User: Which surface does this nanobody cover on its target, a bacterial ferrous iron transporter FeoA-like domain-containing protein?

Target: MKKSNITAEKQLLLKKLSMANSGDEGRIVSVHGDNRFLSRITSMGLTIGSAINVIQNENKRPILVHARDTMIAINRKECEKILLEVMEK

Starting nanobody: QVQLQESGGGLVQAGGSLRLSCAASGNIGSINVMGWYRQAPGKERELVAGIGVAGITYYADSVKGRFTISRDNAKNTVYLQMNSLKPEDTAVYYCAVVNKVENHFGEGSDYWGQGTQVTVSS

Predicted structure:
């Protein structure tokens, strides 16, 4: 059983964007995929180091994020290939 | 098997400086976060600073401007330069490496060091 003091402290975690919760704040540390996918993600302004606020993650819907003053909807399969560093509050 | 070797702790007067080092041996993966937590007696462990492989840094508000985290990816070593130390900084400082993904219900770090004592006298 996990100790309760972990939930009372800020933690640094690695999460796939597909697994991020609404309200999570993080930065992109990896985008994995073929060249076409990488070009598409980059064209949306999502690169290594980009700050991401996860706005909405509901089942069967694209994940809505806020990055650089822009709201971006990213489909779930793409979000599985985007890794975030997240500091949980 | 990952092992973390911490060094650099000790006793210092308020206003002084210390530099902590933590070398990770073994396979920590190409994507990871290294960092420092601290725990004072009777308190919960708290995140002090973290740094990812791309050099992106995080700091607790209580140490911003005084502490600097850095890493050497070739050596898998993380450093914490602690300046302007205060008695409130007295704690055991733990190195941590996080390279697990999808574990948002578990512990926050994959690997922990044994800790190094930092004592700041007034």
């Amino acid at each position: 059983m996990k100790k309760s003091n972990i939930t009372a402290e800020k933690q640094l975690l690695l999460k796939k964007l597909s697994m991020a919760n609404s309200g999570d704040e993080g930065r992109i540390v990896s985008v994995h995929g073929d060249n076409r996918f990488l070009s598409r993600i980059t064209s949306m302004g999502l690169t290594i180091g980009s700050a991401i606020n996860v706005i909405q993650n509901e089942n069967k819907r694209p994940i809505l994020v806020h990055a650089r003053d822009t709201m971006i909807a990213i489909n779930r399969k793409e979000c599985e290939k985007i890794l975030l560093e997240v500091m949980e509050k | 098997q990952v092992q973390l070797q911490e060094s650099g702790g000790g006793l210092v007067q308020a206003g002084g400086s210390l530099r902590l080092s933590c070398a990770a041996s073994g396979n920590i993966g190409s994507i990871n976060v290294m960092g420092w937590y601290r725990q004072a007696p009777g308190k919960e462990r708290e995140l002090v600073a973290g740094i990812g492989v791309a050099g992106i840094t995080y700091y607790a508000d209580s140490v911003k401007g005084r502490f600097t985290i850095s890493r050497d990816n070739a050596k898998n070593t993380v450093y914490l330069q602690m300046n302007s130390l205060k008695p409130e900084d007295t704690a055991v400082y733990y190195c941590a490496v996080v390279n697990k993904v999808e574990n948002h219900f578990g512990e926050g770090s994959d690997y922990w060091g044994q800790g190094t004592q930092v004592t700041v006298s007034s």

Reply: It lies mainly across the target's strands. In CDR1, Ile31 and Val33 cover target Leu12, Leu14, Leu83 and Glu85. Ile56 in CDR2 rests on target Arg27, and Val101 in CDR3 meets target Lys15 and Leu83. Numbering is sequential along each chain, with no antibody scheme. The structures and effects on binding are a prediction model's plausible guesses, not measurements.

User: With that design as the reference, what do the binder mutations I56E and E107D do?

Reply: Predicted binding is weaker. Ile56 lies against target Arg27, while Glu107 in CDR3 only grazes target Gln11. The variant has no reliable pose. Glutamate might seem to suit arginine, but nonpolar packing may matter more, though neither mutation is isolated.

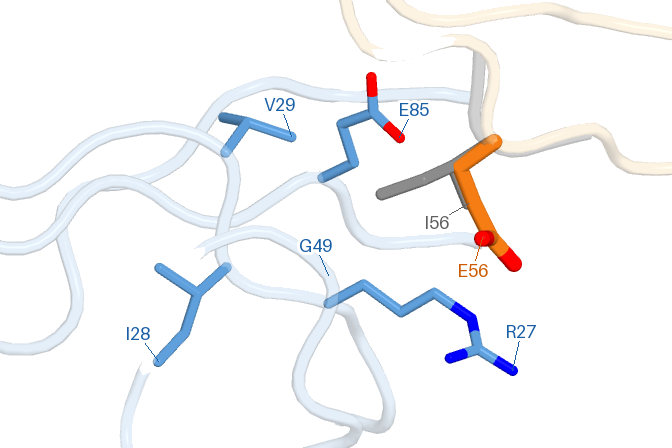
I56E overlaid on the reference pose, with the old side chain gray, the new one orange, and target residues, including Arg27 and Glu85, blue. Throughout, dashed lines are the polar contacts of just the one model drawn; the discussion ignores those that don't recur across predictions.

User: What about A54V with Y58F?

Reply: The modelled interface deteriorates. Both sit in CDR2, where Ala54 brushes target Ile48 and Tyr58 has no consistent partner. The variant cannot be placed confidently, and these sparse contacts do not explain the loss.

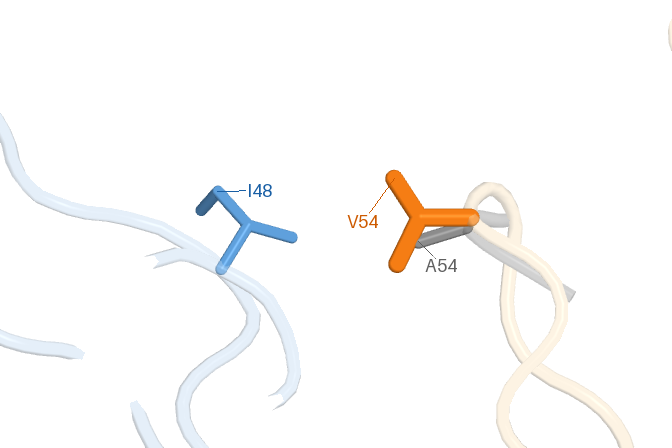
A54V overlaid on the reference pose, near target Ile48.

User: And G50D?

Reply: It weakens predicted binding. Gly50 in CDR2 just reaches target Leu12. No dependable pose emerges, but a charge beside that leucine is plausibly costly.

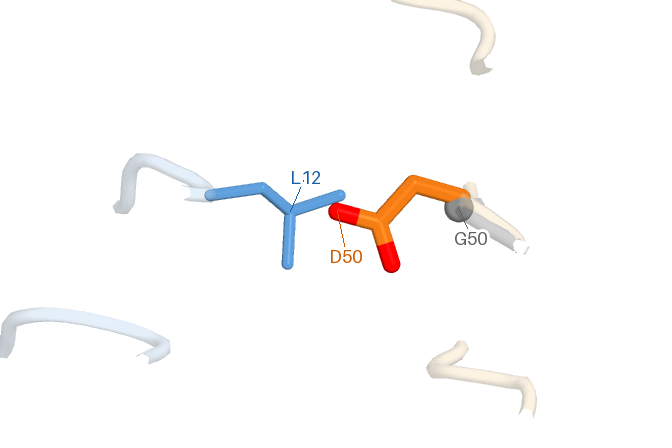
G50D overlaid on the reference pose, near target Leu12.

User: How does A54Y with G106L fare?

Reply: Predicted binding is weaker here too. Ala54 skims target Ile48, and Gly106 in CDR3 skims target Gln11. Larger side chains could crowd the interface or reshape the loops, but the new pose is too uncertain to tell.

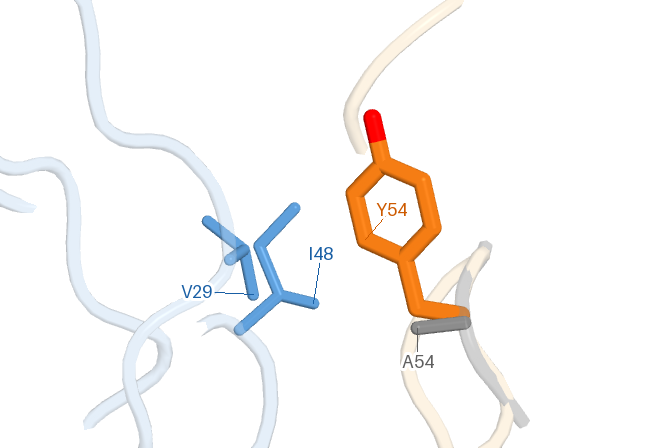
A54Y with target Val29 and Ile48.

User: What if G106L comes with V101L?

Reply: Predicted binding is about unchanged, so the reference stays. Leu101 keeps target Leu83 and trades Lys15 for Leu14, while Leu106 reaches target Ile6. The binder shifts, and its Gly55 and Ile56 gain backbone hydrogen bonds to target Glu85. New contacts need not add up to a net gain.

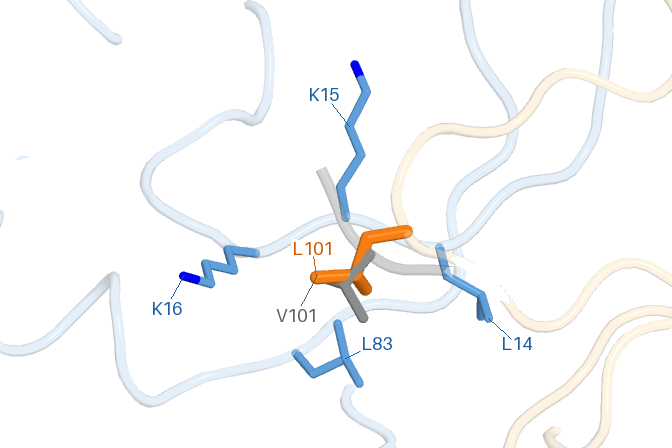
V101L with target Leu14, Lys15, Lys16 and Leu83.

User: What does K100T do?

Reply: The modelled interface deteriorates. Lys100 in CDR3 has only marginal contact with target Leu14, and the threonine variant has no trustworthy pose, so the cause is unclear.

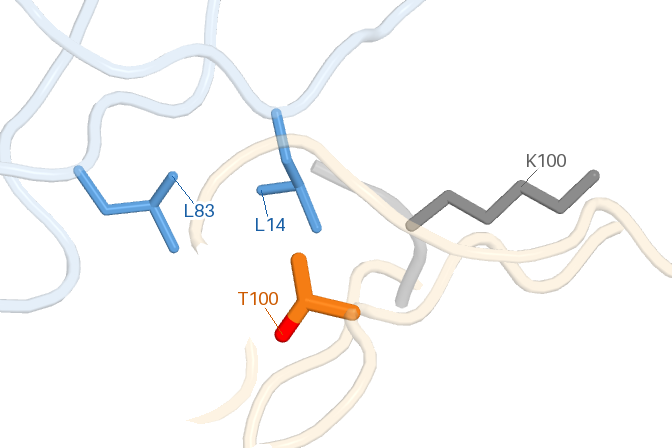
K100T with target Leu14 and Leu83.

User: And E102W?

Reply: This design has weaker predicted binding. Glu102 in CDR3 lightly touches target Leu14, Lys16 and Met19. Tryptophan may be too bulky there, although no reliable pose shows where it goes.

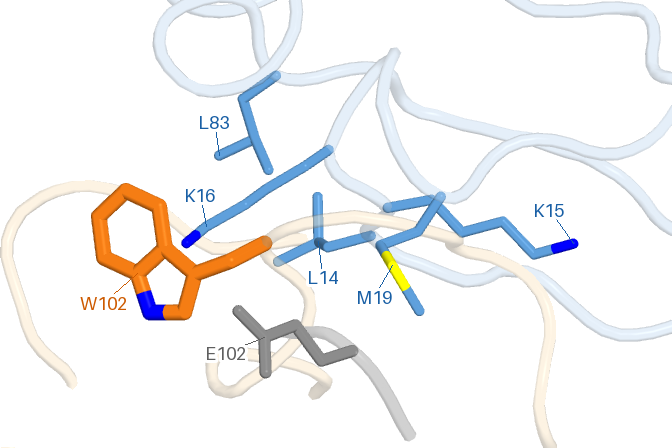
E102W overlaid on the reference pose, near target Leu14, Lys16 and Met19.

User: What happens with V33I?

Reply: Predicted binding is much stronger, and this design becomes the reference. Val33 contacts target Leu12, Leu14 and Glu85, whereas Ile33 lies against Leu12, Leu13 and Leu14. One extra carbon probably fills this hydrophobic patch more snugly. The backbone of binder Ile56 also gains a hydrogen bond to target Glu85.

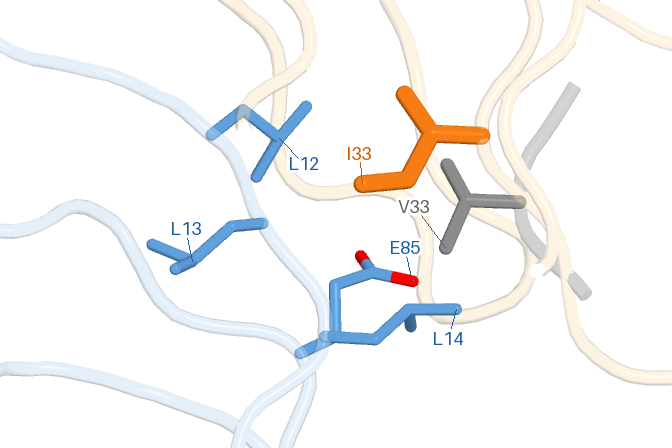
V33I with target Leu12, Leu13, Leu14 and Glu85.

User: How does G52F compare with that reference?

Reply: The modelled interface deteriorates sharply. Gly52 in CDR2 sits at the edge of contact with target Leu12 and Glu85, and the variant has no convincing pose. There may be no room for a ring.

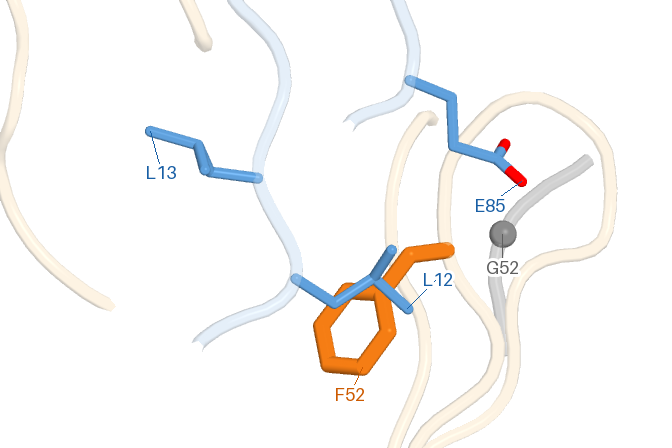
G52F overlaid on the reference pose, near target Leu12, Leu13 and Glu85.

User: And G52R?

Reply: Predicted binding is far weaker, again without a dependable pose. Arginine could in principle pair with target Glu85. That aromatic and charged replacements both do so poorly suggests that glycine's small size or backbone freedom is what counts.

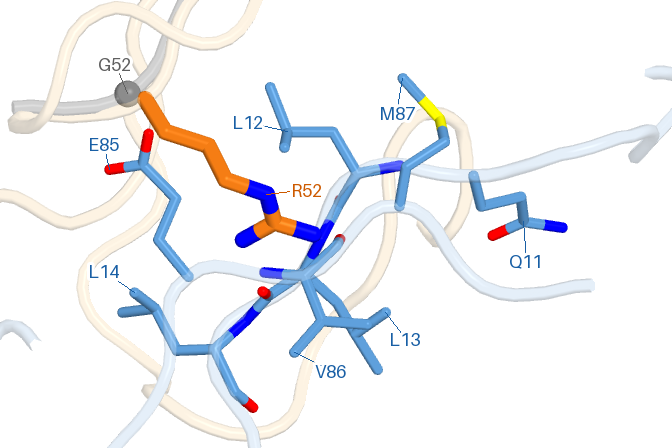
G52R overlaid on the reference pose, near target Leu12, Glu85 and Met87.

User: What about A54F?

Reply: It gives weaker predicted binding. In this reference, Ala54 nestles against target Arg27 and Glu85, with a backbone hydrogen bond to the latter. Phe54 contacts target Val29 and Ile48 instead, and binder Ile56 also loses its bond to Glu85. The new hydrophobic contacts apparently cannot repay those losses.

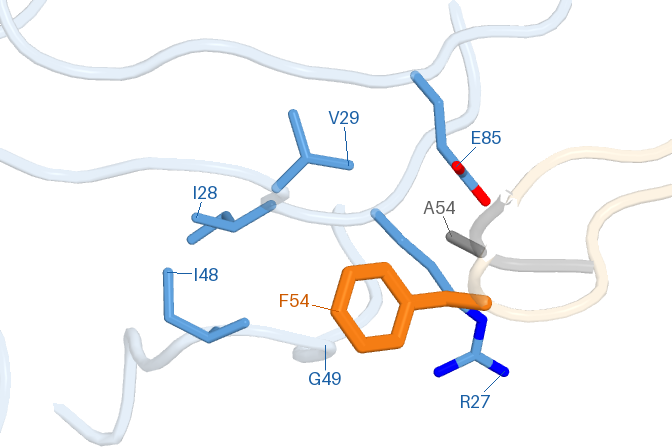
A54F with target Arg27, Val29, Ile48 and Glu85.

User: What does Y58N do?

Reply: The modelled interface improves, and Asn58 joins Ile33 in the reference. Tyr58 by now rests on target Met87. Asparagine keeps that contact and adds a hydrogen bond to the backbone of target Lys10, which probably accounts for the gain.

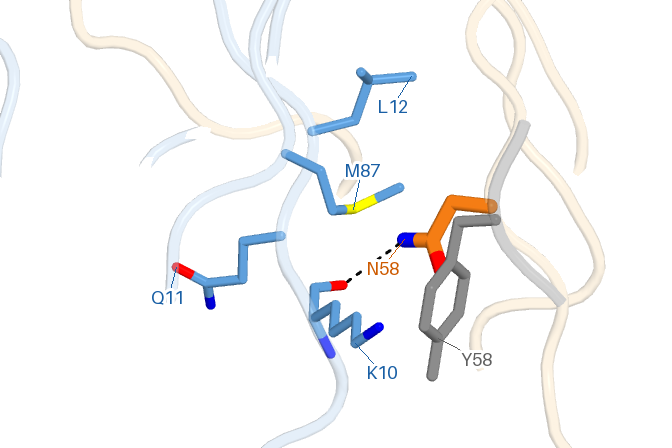
Y58N with target Lys10, Gln11, Leu12 and Met87.

User: And V53H?

Reply: Predicted binding becomes much weaker. Val53 in CDR2 leans on target Val29 and bonds through its backbone to target Glu85. Histidine keeps the bond but loses the packing. Binder Ala54 also stops packing against Glu85, binder Gly55 loses its bond to it, and binder Phe105 loses its backbone pairing with target Leu12. A poor fit here seems to unsettle both CDR2 and CDR3.

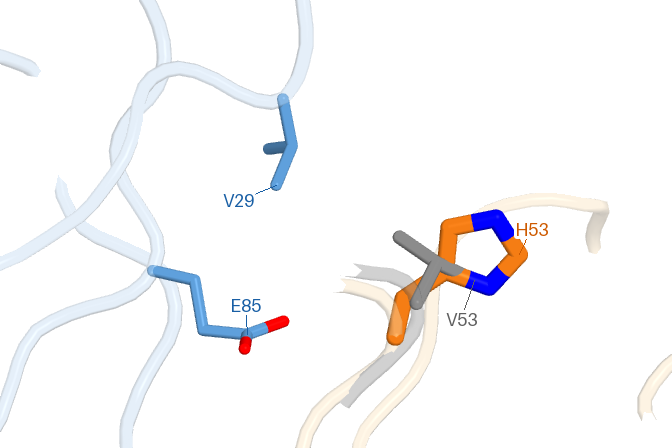
V53H with target Val29 and Glu85.

User: How does I33V with V101N fare?

Reply: The modelled interface deteriorates greatly, leaving no reliable pose. One mutation shortens the side chain on target Leu12, Leu13 and Leu14, and the other puts a polar amide where valine meets target Lys15 and Leu83. The V33I result makes the reversal a likely contributor, but the share due to Asn101 is unknown.

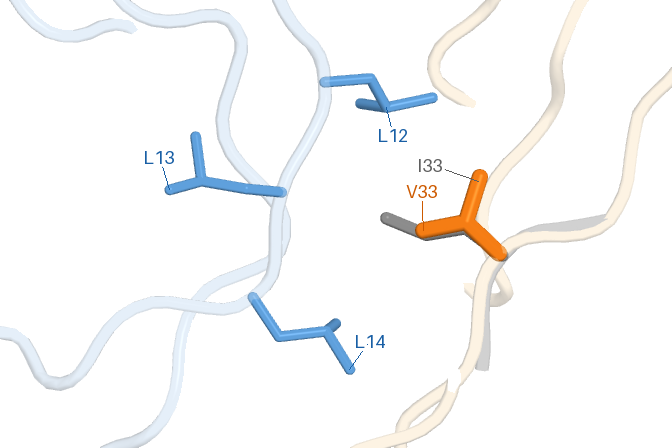
I33V overlaid on the reference pose, near target Leu12, Leu13 and Leu14.

User: What about E102N with H104R?

Reply: Predicted binding is stronger, and both enter the reference. Asn102 keeps the backbone-to-backbone hydrogen bond that Glu102 makes with target Leu14. Further along CDR3, Arg104 lies against target Gln11 and Leu13 as histidine does, but turns a hydrogen bond with target Glu88 into a salt bridge. Binder Glu107 also settles against target Gln11. The charge pair is a plausible cause, though neither mutation appears alone.

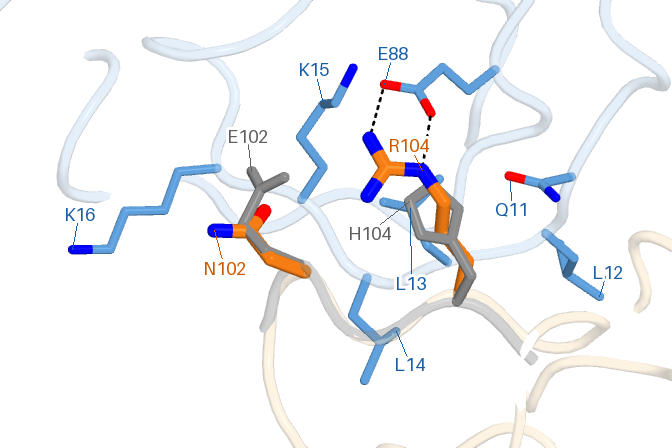
H104R and E102N with target Gln11, Leu13, Leu14 and Glu88.

User: And I51Y with G55D?

Reply: The pair greatly weakens predicted binding. In CDR2, Ile51 grazes target Leu12 and the Gly55 backbone bonds to target Glu85, but neither replacement holds a steady contact. The pose shifts: binder Asn58 gains target Leu12, while Ile56 leaves target Met87, and Arg104 and Glu107 leave target Gln11. Asp55 may be repelled by Glu85, or the bulk of Tyr51 may distort the loop.

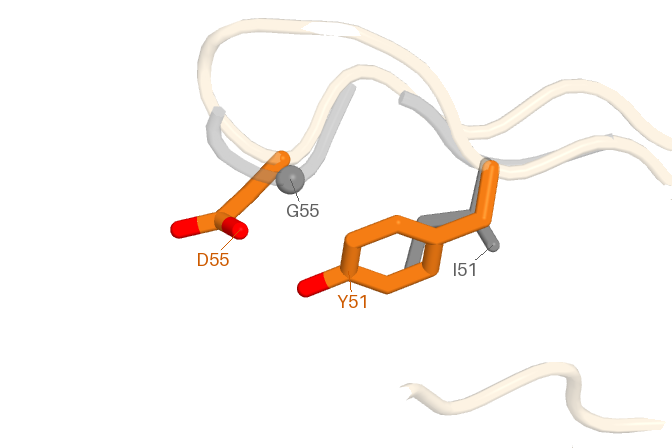
G55D and I51Y, with the reference binder overlaid on the new pose.

User: Which design is best overall?

Reply: The one carrying V33I, Y58N, E102N and H104R. Its predicted binding is far stronger than the starting design's, and its interface is modelled with confidence.

Sequence: QVQLQESGGGLVQAGGSLRLSCAASGNIGSINIMGWYRQAPGKERELVAGIGVAGITNYADSVKGRFTISRDNAKNTVYLQMNSLKPEDTAVYYCAVVNKVNNRFGEGSDYWGQGTQVTVSS

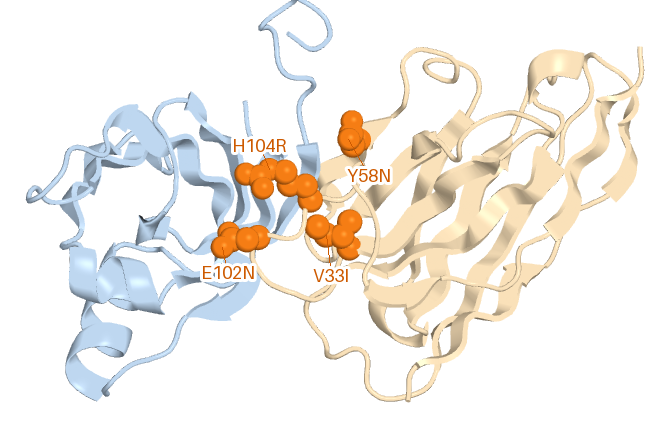
The whole final complex, with the target pale blue, the binder pale orange and the side chains that differ from the start as orange spheres.

User: So what does this target want from a binder?

Reply: The predictions favor aliphatic side chains over its hydrophobic strand surface. Binder Ile33 covers target Leu12, Leu13 and Leu14, and is the single mutation with the largest gain. Binder Ile31, Val53 and Val101 extend that cover to target Val29 and Leu83, and Ile56 spans target Leu12, Arg27 and Met87.

They also favor a CDR2 whose backbone, from Val53 to Ile56, hydrogen bonds to target Glu85, with glycine at 52 and 55 and alanine at 54. In CDR3, Asn102 and Phe105 pair with the backbone of target Leu14 and Leu12. Polar side chains fit where they have partners, as Asn58 does with the backbone of target Lys10 and Arg104 with target Glu88.

They disfavor large side chains at binder positions 52 and 54, histidine at 53, aspartate at 50, threonine at 100 and tryptophan at 102. Acidic residues at 55 or 56 and asparagine at 101 also look unpromising, though that evidence comes only from paired mutations.